Designing an antibody against a DUF952 protein

How can one binding surface suit exposed hydrocarbon, aromatic rings and charges of both signs? This site on a DUF952 domain-containing protein from Alphaproteobacteria presents them all. Nonpolar groups need covering, while polar groups that lose their water need new partners.

Target sequence: MITKLIYKIFTHEEWKNFQRKNFFFNSLDAESGFVHLSTKKQVEGTIKKYFFDQSILVLVSFKLADLKKNLKWEISRDGNLFPHFYGTLDIKKVYNFKIIRQSL

Starting antibody Fv: VH: EVQLVESGGGLVQPGGSLRLSCAASGFTFDAYILNWVRQAPGKGLEWVSYIYIIAEVTYYADSVKGRFTISRDNAKNSLYLQMNSLRAEDTAVYYCARRKRYPPRGGKVKVTEYWGQGTLVTVSS VL: DIVMTQSPLSLPVTPGEPASISCRSSQSLYYYDGDQALDWYLQKPGQSPQLLIYLASDRYSGVPDRFSGSGSGTDFTLKISRVEAEDVGVYYCMQKFNGRTFGQGTRLEIK

Backbone model:
Amino acid sequence: MITKLIYKIFTHEEWKNFQRKNFFFNSLDAESGFVHLSTKKQVEGTIKKYFFDQSILVLVSFKLADLKKNLKWEISRDGNLFPHFYGTLDIKKVYNFKIIRQSL
Amino acid sequence: EVQLVESGGGLVQPGGSLRLSCAASGFTFDAYILNWVRQAPGKGLEWVSYIYIIAEVTYYADSVKGRFTISRDNAKNSLYLQMNSLRAEDTAVYYCARRKRYPPRGGKVKVTEYWGQGTLVTVSS
Amino acid sequence: DIVMTQSPLSLPVTPGEPASISCRSSQSLYYYDGDQALDWYLQKPGQSPQLLIYLASDRYSGVPDRFSGSGSGTDFTLKISRVEAEDVGVYYCMQKFNGRTFGQGTRLEIK
């Protein structure tokens, strides 16, 4: 059985806050009213384009099945479909995480 | 018609407390992020706090953390700012503001934003 | 925290001439969806602030097209192609990438 995953890219500070508060929003998510997520294929490009100035990131995965009822696929400003989660992420639903260290 | 009306401002001594209210009408109150922004007389704008639409998620500027508490009552269509341990530097006109960002649907992101008229808080001996 | 720096802080302008206001952030304001978390506000004398430009370059509803905004992640510019008397006031940039921070303000006055 293949488990389909969906990803959230956290800054180090955001990851620490998520672990403490048991739910997650950052400024963009709060402003938007939904959590911005990424597919596996979108992760590397997103990090390179928008997170290049972060020395530490945490890539967190969730089971697609756990999020699907509140997940909408919506076109970004540049025409690509991105997964948007209309709810709050739950630390108990974290499938796996990976620390990414970047040379600045 | 969207309206935001602040109230509760006035004169208070240092160390005192005030509670500001922002009464909202003309929109579905619980669908919007709500903000307090202040402006000291003759000075620039300073963001104070905002409260999110889902679960009482709140954020504060460092200058007010631990002293101010933002809250909302969706049944009364009201936003509140409880201000404790007031200082002279808290003297300002306090605005409430409502903002919503909509996801792009094959085009530009749409934003809507409205401000109240402000209420004056003066902290002086 | 993200520091926002505006220049100039005072901008006397002859009516009909162009005006340009700069805003710099201490870090990139790009959201990962390609938008830039930078807004411009105008506060006219005696009024509440009003949104002019959002996401660095998009005009808010009802804002004349003589106003334009641009940005490169850390350096942002508001331009007025022909200043009119009604444009008098204080202009603020505001970042929304992490928390919210206003610039110091730029006072635009007619010479």
């Amino acid at each position: 059985m293949i488990t389909k995953l969906i990803y959230k890219i956290f800054t180090h500070e955001e990851w620490k806050n998520f672990q403490r508060k048991n739910f997650f929003f950052n400024s963009l998510d709060a402003e938007s009213g939904f959590v911005h997520l990424s597919t596996k294929k979108q992760v590397e490009g997103t990090i390179k384009k928008y997170f290049f100035d972060q020395s530490i990131l945490v890539l967190v995965s969730f089971k697609l099945a756990d999020l699907k009822k509140n997940l909408k696929w919506e076109i970004s400003r540049d025409g690509n479909l991105f997964p948007h989660f209309y709810g709050t992420l739950d630390i108990k639903k974290v499938y796996n995480f990976k620390i990414i260290r970047q040379s600045l | 018609e969207v309206q935001l009306v602040e109230s509760g401002g006035g004169l208070v001594q240092p160390g005192g407390s005030l509670r500001l209210s922002c009464a909202a009408s003309g929109f579905t109150f619980d669908a919007y992020i709500l903000n307090w922004v202040r402006q000291a007389p003759g000075k620039g704008l300073e963001w104070v706090s905002y409260i999110y639409i889902i679960a009482e998620v709140t954020y504060y500027a460092d200058s007010v953390k631990g002293r101010f508490t933002i809250s909302r009552d969706n049944a009364k269509n009201s936003l509140y700012l409880q201000m404790n341990s007031l200082r002279a530097e808290d003297t300002a006109v306090y605005y409430c503001a409502r903002r919503k960002r909509y996801p792009p649907r094959g085009g530009k992101v749409k934003v809507t934003e409205y401000w109240g008229q402000g209420t004056l808080v003066t902290v002086s001996s | 925290d993200i520091v926002m720096t505006q220049s100039p802080l005072s901008l006397p302008v002859t009516p009909g001439e162009p005006a340009s206001i700069s805003c710099r952030s201490s870090q990139s304001l790009y959201y990962y969806d390609g938008d830039q978390a930078l807004d411009w506000y105008l506060q006219k004398p005696g009024q509440s602030p009003q949104l002019l430009i959002y996401l660095a370059s998009d005009r808010y509803s009802g804002v004349p097209d003589r106003f334009s905004g641009s940005g490169s992640g850390t350096d942002f510019t508001l331009k007025i192609s022909r200043v009119e008397a009604e444009d008098v006031g204080v202009y603020y940039c505001m970042q929304k990438f992490n928390g919210r921070t206003f610039g110091q303000g730029t006072r635009l006055e007619i010479k």

All structures and binding changes here are computed, not measured. Numbering is sequential along each chain; antibody residues carry VH or VL, and all others belong to the target. Each variant is compared with the parent sequence, the best design up to that point.

1. VH Arg101→Tyr and VH Pro103→Ile alter CDR-H3, where the arginine rests against Glu31 and the proline against Phe34 and Glu74. Do they raise, lower or preserve predicted binding? They lower it, and the parent sequence stays. No reliable complex emerges. Losing a positive charge near Glu31 or the proline's rigidity could be responsible.

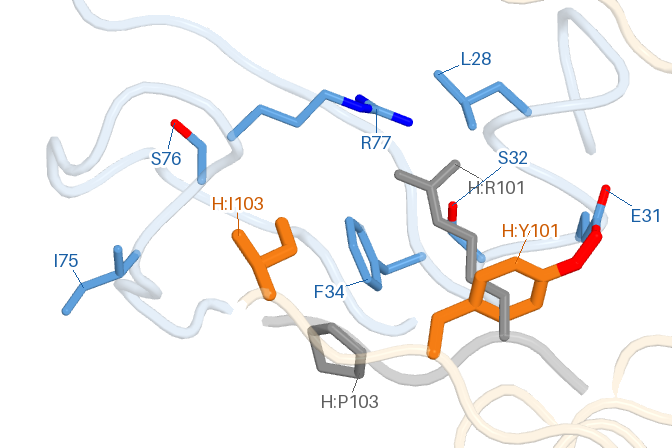
VH Arg101→Tyr and VH Pro103→Ile with Glu31, Phe34 and Arg77, showing old side chains in gray, new ones in orange and target residues in blue. Throughout, dashed lines are the polar contacts of just the one model drawn; the text follows the consensus of the predictions, so the two can differ.

2. VL Ser28→Gln changes a CDR-L1 residue with no lasting target contact, and VL Arg100→Thr replaces a CDR-L3 salt bridge partner of Glu31. Is this variant predicted to bind less or more avidly than the parent sequence? Less avidly, so it is dropped. Its placement is uncertain. Threonine cannot supply the charge pair, a plausible cost, though position 28 may also matter.

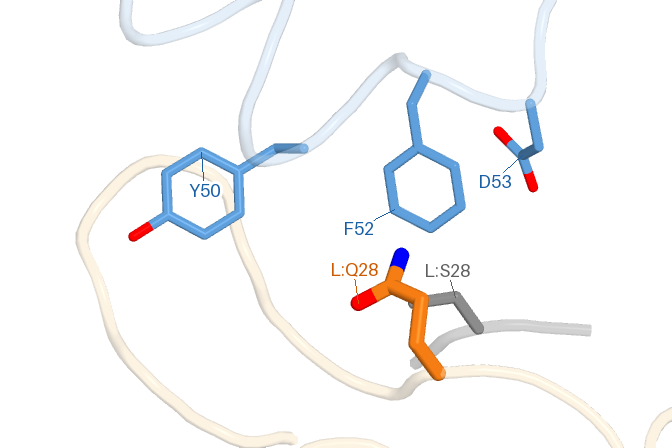
VL Ser28→Gln with Tyr50, Phe52 and Asp53.

3. VH Ile54→Asn changes a CDR-H2 residue that grazes Thr88, while VH Pro103→Ile replaces the proline against Phe34 and Glu74. Does the pair raise predicted binding? It doesn't; it lowers it and is discarded. Again there is no dependable docking. Isoleucine at 103 is a recurring suspect, but is never tested alone.

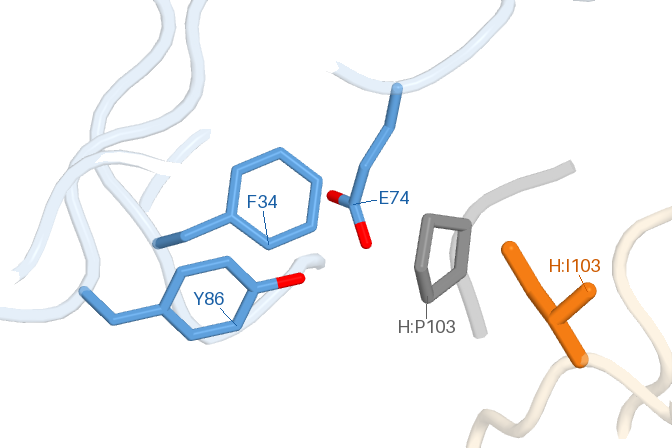
VH Pro103→Ile, with the variant laid onto the earlier design's pose, beside Phe34, Glu74 and Tyr86.

4. VH Pro103→Leu replaces that same proline, and VL Asp58→Tyr replaces a CDR-L2 aspartate paired with Arg77. In what direction, if any, does predicted binding move? Downward, leaving the parent sequence in place. The model cannot seat this variant with confidence. Leucine may suit the neighborhood of Glu74 poorly, and neutral tyrosine cannot form the salt bridge.

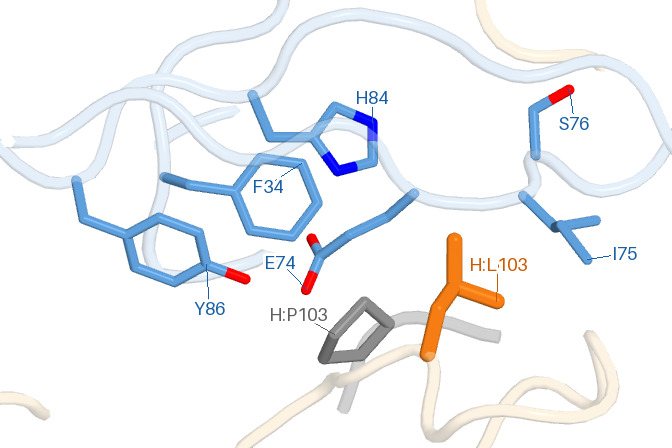
VH Pro103→Leu with Phe34, Glu74 and His84.

5. VL Ser28→Val alters only the serine that has no steady hold on the target. Is predicted binding impaired? Yes, and the mutation is dropped. No trustworthy arrangement results, and contacts do not explain why. With glutamine also appearing in a weaker variant, serine may help shape CDR-L1.

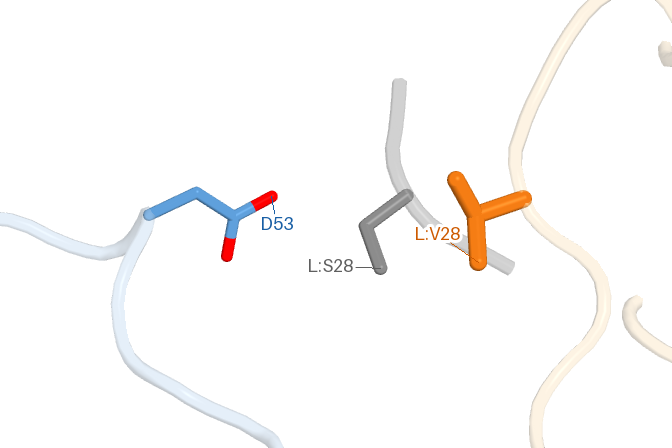
VL Ser28→Val with Asp53.

6. VL Asp33→Glu lengthens a CDR-L1 residue that only brushes His36, Tyr50, Ser76, Arg77 and Asp78. Does it raise, lower or preserve predicted binding? It raises it greatly, giving a new parent sequence. The glutamate lies against Ser76, Phe82 and His84 and hydrogen bonds to His84, while its backbone bonds to Tyr50. VL Phe97 also gains contact with Leu28. One extra methylene apparently brings the same charge within reach of a partner.

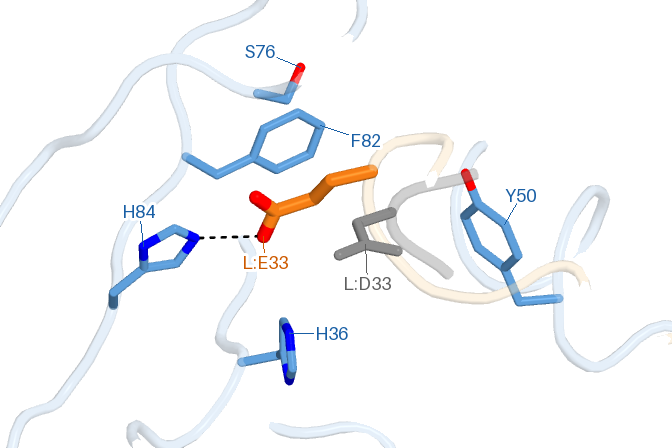
VL Asp33→Glu with His36, Tyr50, Ser76, Phe82 and His84.

7. VL Tyr31→Asp replaces a ring lying on Leu28, and VL Ala37→Tyr enlarges a residue without steady target contact. Should we expect less or more avid binding? More avid, and both mutations carry forward. VL Asp31 still touches Leu28, and VL Tyr37 meets Leu28 and Glu31, although VL Glu33 leaves Ser76. The new ring may fill unused space, but neither mutation can claim the gain alone.

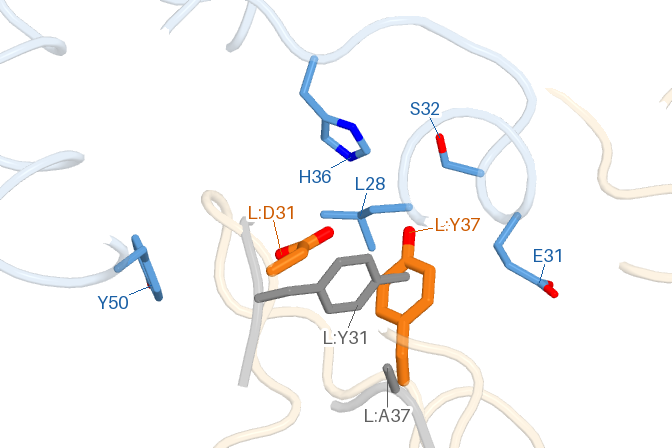
VL Tyr31→Asp and VL Ala37→Tyr with Leu28, Glu31 and His36.

8. VL Glu33→Leu substitutes for the glutamate that contacts Phe82 and hydrogen bonds to His84. Does it raise predicted binding? It doesn't; it lowers it sharply, and glutamate stays. The complex is no longer confidently modelled. Leucine offers hydrocarbon but cannot accept a hydrogen bond, suggesting that this aromatic patch needs a polar partner.

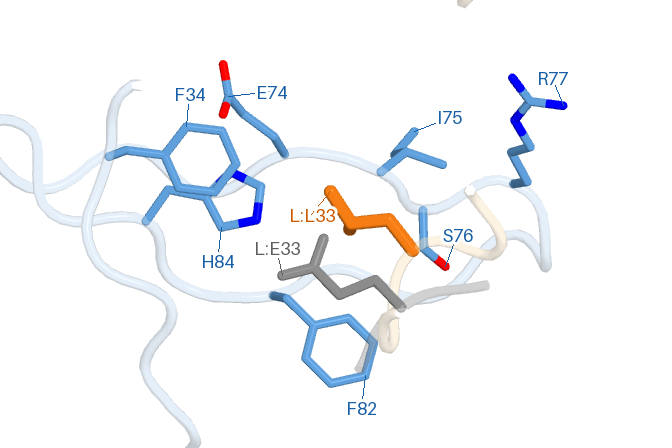
VL Glu33→Leu with Ser76, Phe82 and His84.

9. VH Val57→Ile enlarges a CDR-H2 residue now resting on Phe25, and VH Thr112→Ser trims a CDR-H3 residue with no consistent target contact. Which way, if any, does predicted binding move? Upward, and both join the parent sequence. Isoleucine still meets Phe25, and serine gains no partner. An extra carbon may cover the ring better, though an indirect effect of the serine remains possible.

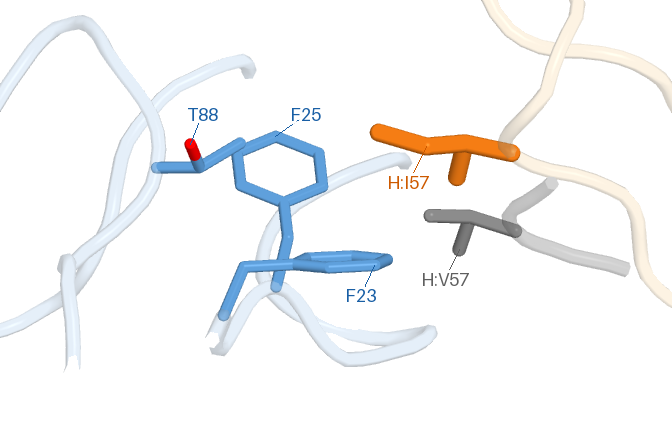
VH Val57→Ile with Phe23, Phe25 and Thr88.

10. VH Arg101→Glu reverses a charge now beside Ser32, and VL Glu33→Asn shortens and neutralizes the residue contacting His36, Phe82 and His84. Is predicted binding impaired? Yes, severely, so neither is kept. VH Glu101 sits near the like charge of Glu31. VL Asn33 retains the His84 hydrogen bond but trades its other packing for Ser76. Contacts with Ser27, Leu28 and Glu31 disappear elsewhere. Repulsion and reduced reach may both contribute.

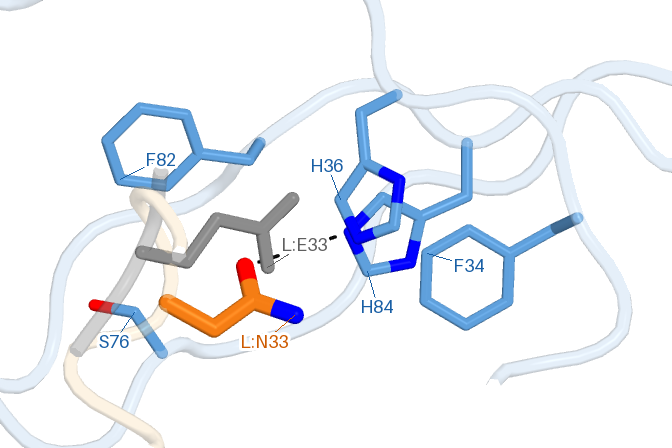
VL Glu33→Asn with His36, Ser76, Phe82 and His84.

11. VH Tyr59→Phe removes the hydroxyl from a CDR-H2 residue that touches Asn26 and Ser27 and hydrogen bonds to the backbone from Phe25 to Ser27. VH Pro104→Gly replaces a proline against Glu74. Do they raise, lower or preserve predicted binding? They roughly preserve it, and the parent sequence stands. Phenylalanine loses the hydrogen bonds but lies on Asn26, Ser27 and Ala30; glycine holds no steady contact. Ring packing may matter more here than the hydroxyl, unless the mutations offset each other.

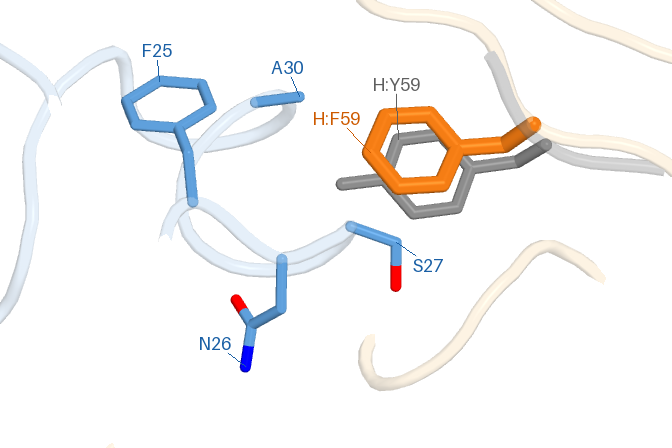
VH Tyr59→Phe with Phe25, Asn26, Ser27 and Ala30.

12. VH Pro103→Arg replaces a proline now just skimming Glu74 and Tyr86, and VL Phe97→Arg replaces a CDR-L3 ring on Leu28. Is binding predicted to be less or more avid? More avid, and this variant becomes the parent sequence. VH Arg103 forms a salt bridge with Glu74 and a hydrogen bond to the Ile75 backbone, while VL Arg97 keeps the Leu28 contact. VL Lys96 regains its bridge to Glu31, though VH Tyr50 leaves Glu31 and VH Pro104 leaves Glu74. Arginine plausibly supplies the charge that isoleucine and leucine lacked at 103, but the credit cannot be separated.

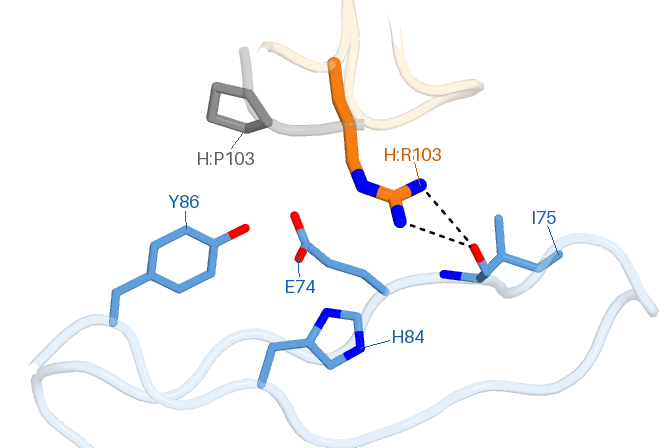
VH Pro103→Arg with Glu74, Ile75 and Tyr86.

13. VH Tyr52→Trp enlarges a CDR-H2 ring on Phe25 and Ala30, and VL Tyr32→Lys replaces one nestled among Leu28, His36, Tyr50 and Phe51. Does this raise predicted binding? It doesn't; it lowers it steeply, and both tyrosines stay. Tryptophan leaves Phe25 for Gly33 and Thr88 and bonds to the Ala30 backbone. Lysine reaches Thr46 and the Leu37 backbone but abandons Leu28 and Phe51. VH Tyr59 and VL Tyr30 also lose contacts. The new hydrogen bonds seemingly cannot repay the lost aromatic packing.

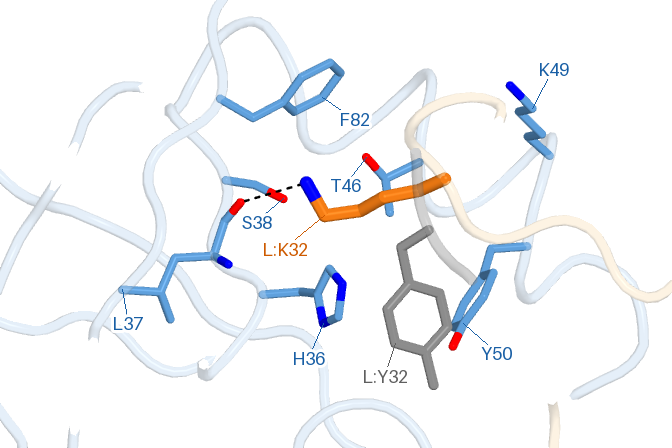
VL Tyr32→Lys with His36, Leu37, Thr46 and Tyr50.

14. VL Ser57→Gly removes a CDR-L2 side chain in marginal contact with Arg77. In what direction, if any, does predicted binding move? It stays about level, and the parent sequence is retained. Glycine has no lasting contact, while VH Tyr52 picks up packing and a backbone hydrogen bond at Gly33. The serine probably contributes little.

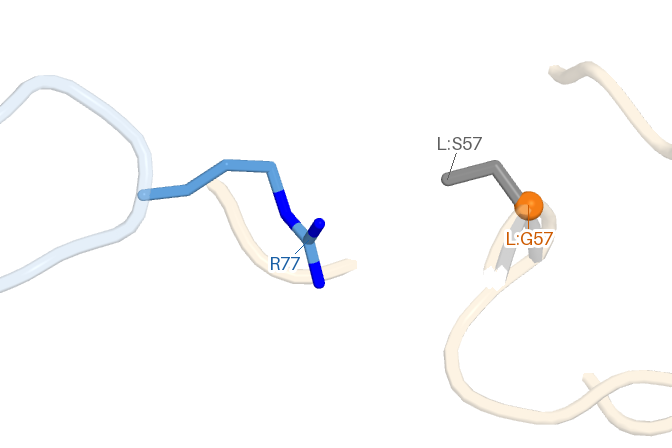
VL Ser57→Gly with Arg77.

15. VH Tyr52→Met replaces the ring on Phe25 and Ala30, and VL Asp31→His replaces an aspartate that touches Leu28 and now hydrogen bonds to His36. Is predicted binding impaired? Yes, and neither mutation is kept. Methionine retains both neighbors; histidine meets Leu28, Tyr50 and Phe51 but lacks the His36 bond. Elsewhere, contacts with Lys8, Phe23 and Thr88 appear, while CDR-H2 loses backbone bonds at Asn26 and Ser27. The lost hydrogen bonds may outweigh the added contacts.

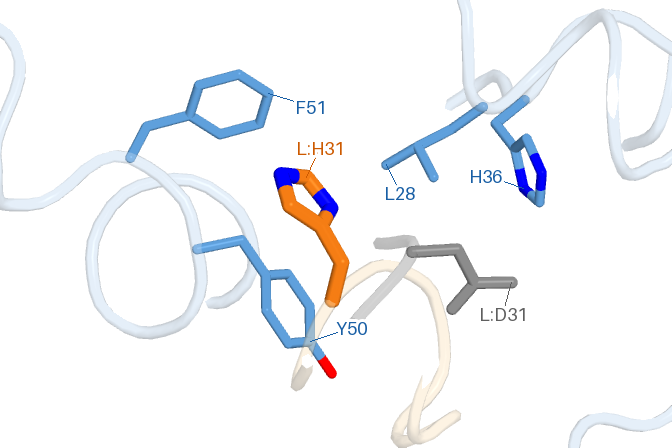
VL Asp31→His with Leu28, His36, Tyr50 and Phe51.

The best design overall is variant 12, with a confidently modelled interface and far stronger predicted binding than the start. It carries VH Val57→Ile, Pro103→Arg and Thr112→Ser, plus VL Tyr31→Asp, Asp33→Glu, Ala37→Tyr and Phe97→Arg.

Final sequence: VH: EVQLVESGGGLVQPGGSLRLSCAASGFTFDAYILNWVRQAPGKGLEWVSYIYIIAEITYYADSVKGRFTISRDNAKNSLYLQMNSLRAEDTAVYYCARRKRYRPRGGKVKVSEYWGQGTLVTVSS VL: DIVMTQSPLSLPVTPGEPASISCRSSQSLYDYEGDQYLDWYLQKPGQSPQLLIYLASDRYSGVPDRFSGSGSGTDFTLKISRVEAEDVGVYYCMQKRNGRTFGQGTRLEIK

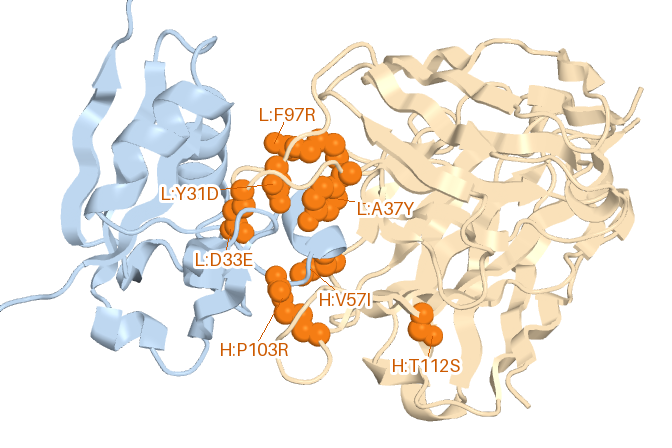
The final complex, with the target pale blue, the antibody pale orange and side chains that differ from the start as orange spheres.

What does this target want? Most clearly, the predictions favor glutamate at VL 33, long enough to lie on Phe82 and polar enough to bond with His84. With less direct evidence, they favor opposite charges at the charged sites: VL Lys96 and VL Arg100 at Glu31, VH Arg103 at Glu74, and VL Asp35 and VL Asp58 at Arg77. They also favor tyrosines at VL 32 and VL 37 around Leu28, with VL Asp31 bonding to His36. VH Tyr52 and VH Ile57 cover Phe25, and an aromatic ring at VH 59 lies along Asn26 and Ser27.

The predictions disfavor shorter or nonpolar residues at VL 33 and valine at VL 28. From paired mutations, they also caution against an acid at VH 101, branched hydrocarbon at VH 103, breaking the salt bridges, and replacing the tyrosines at VH 52 and VL 32.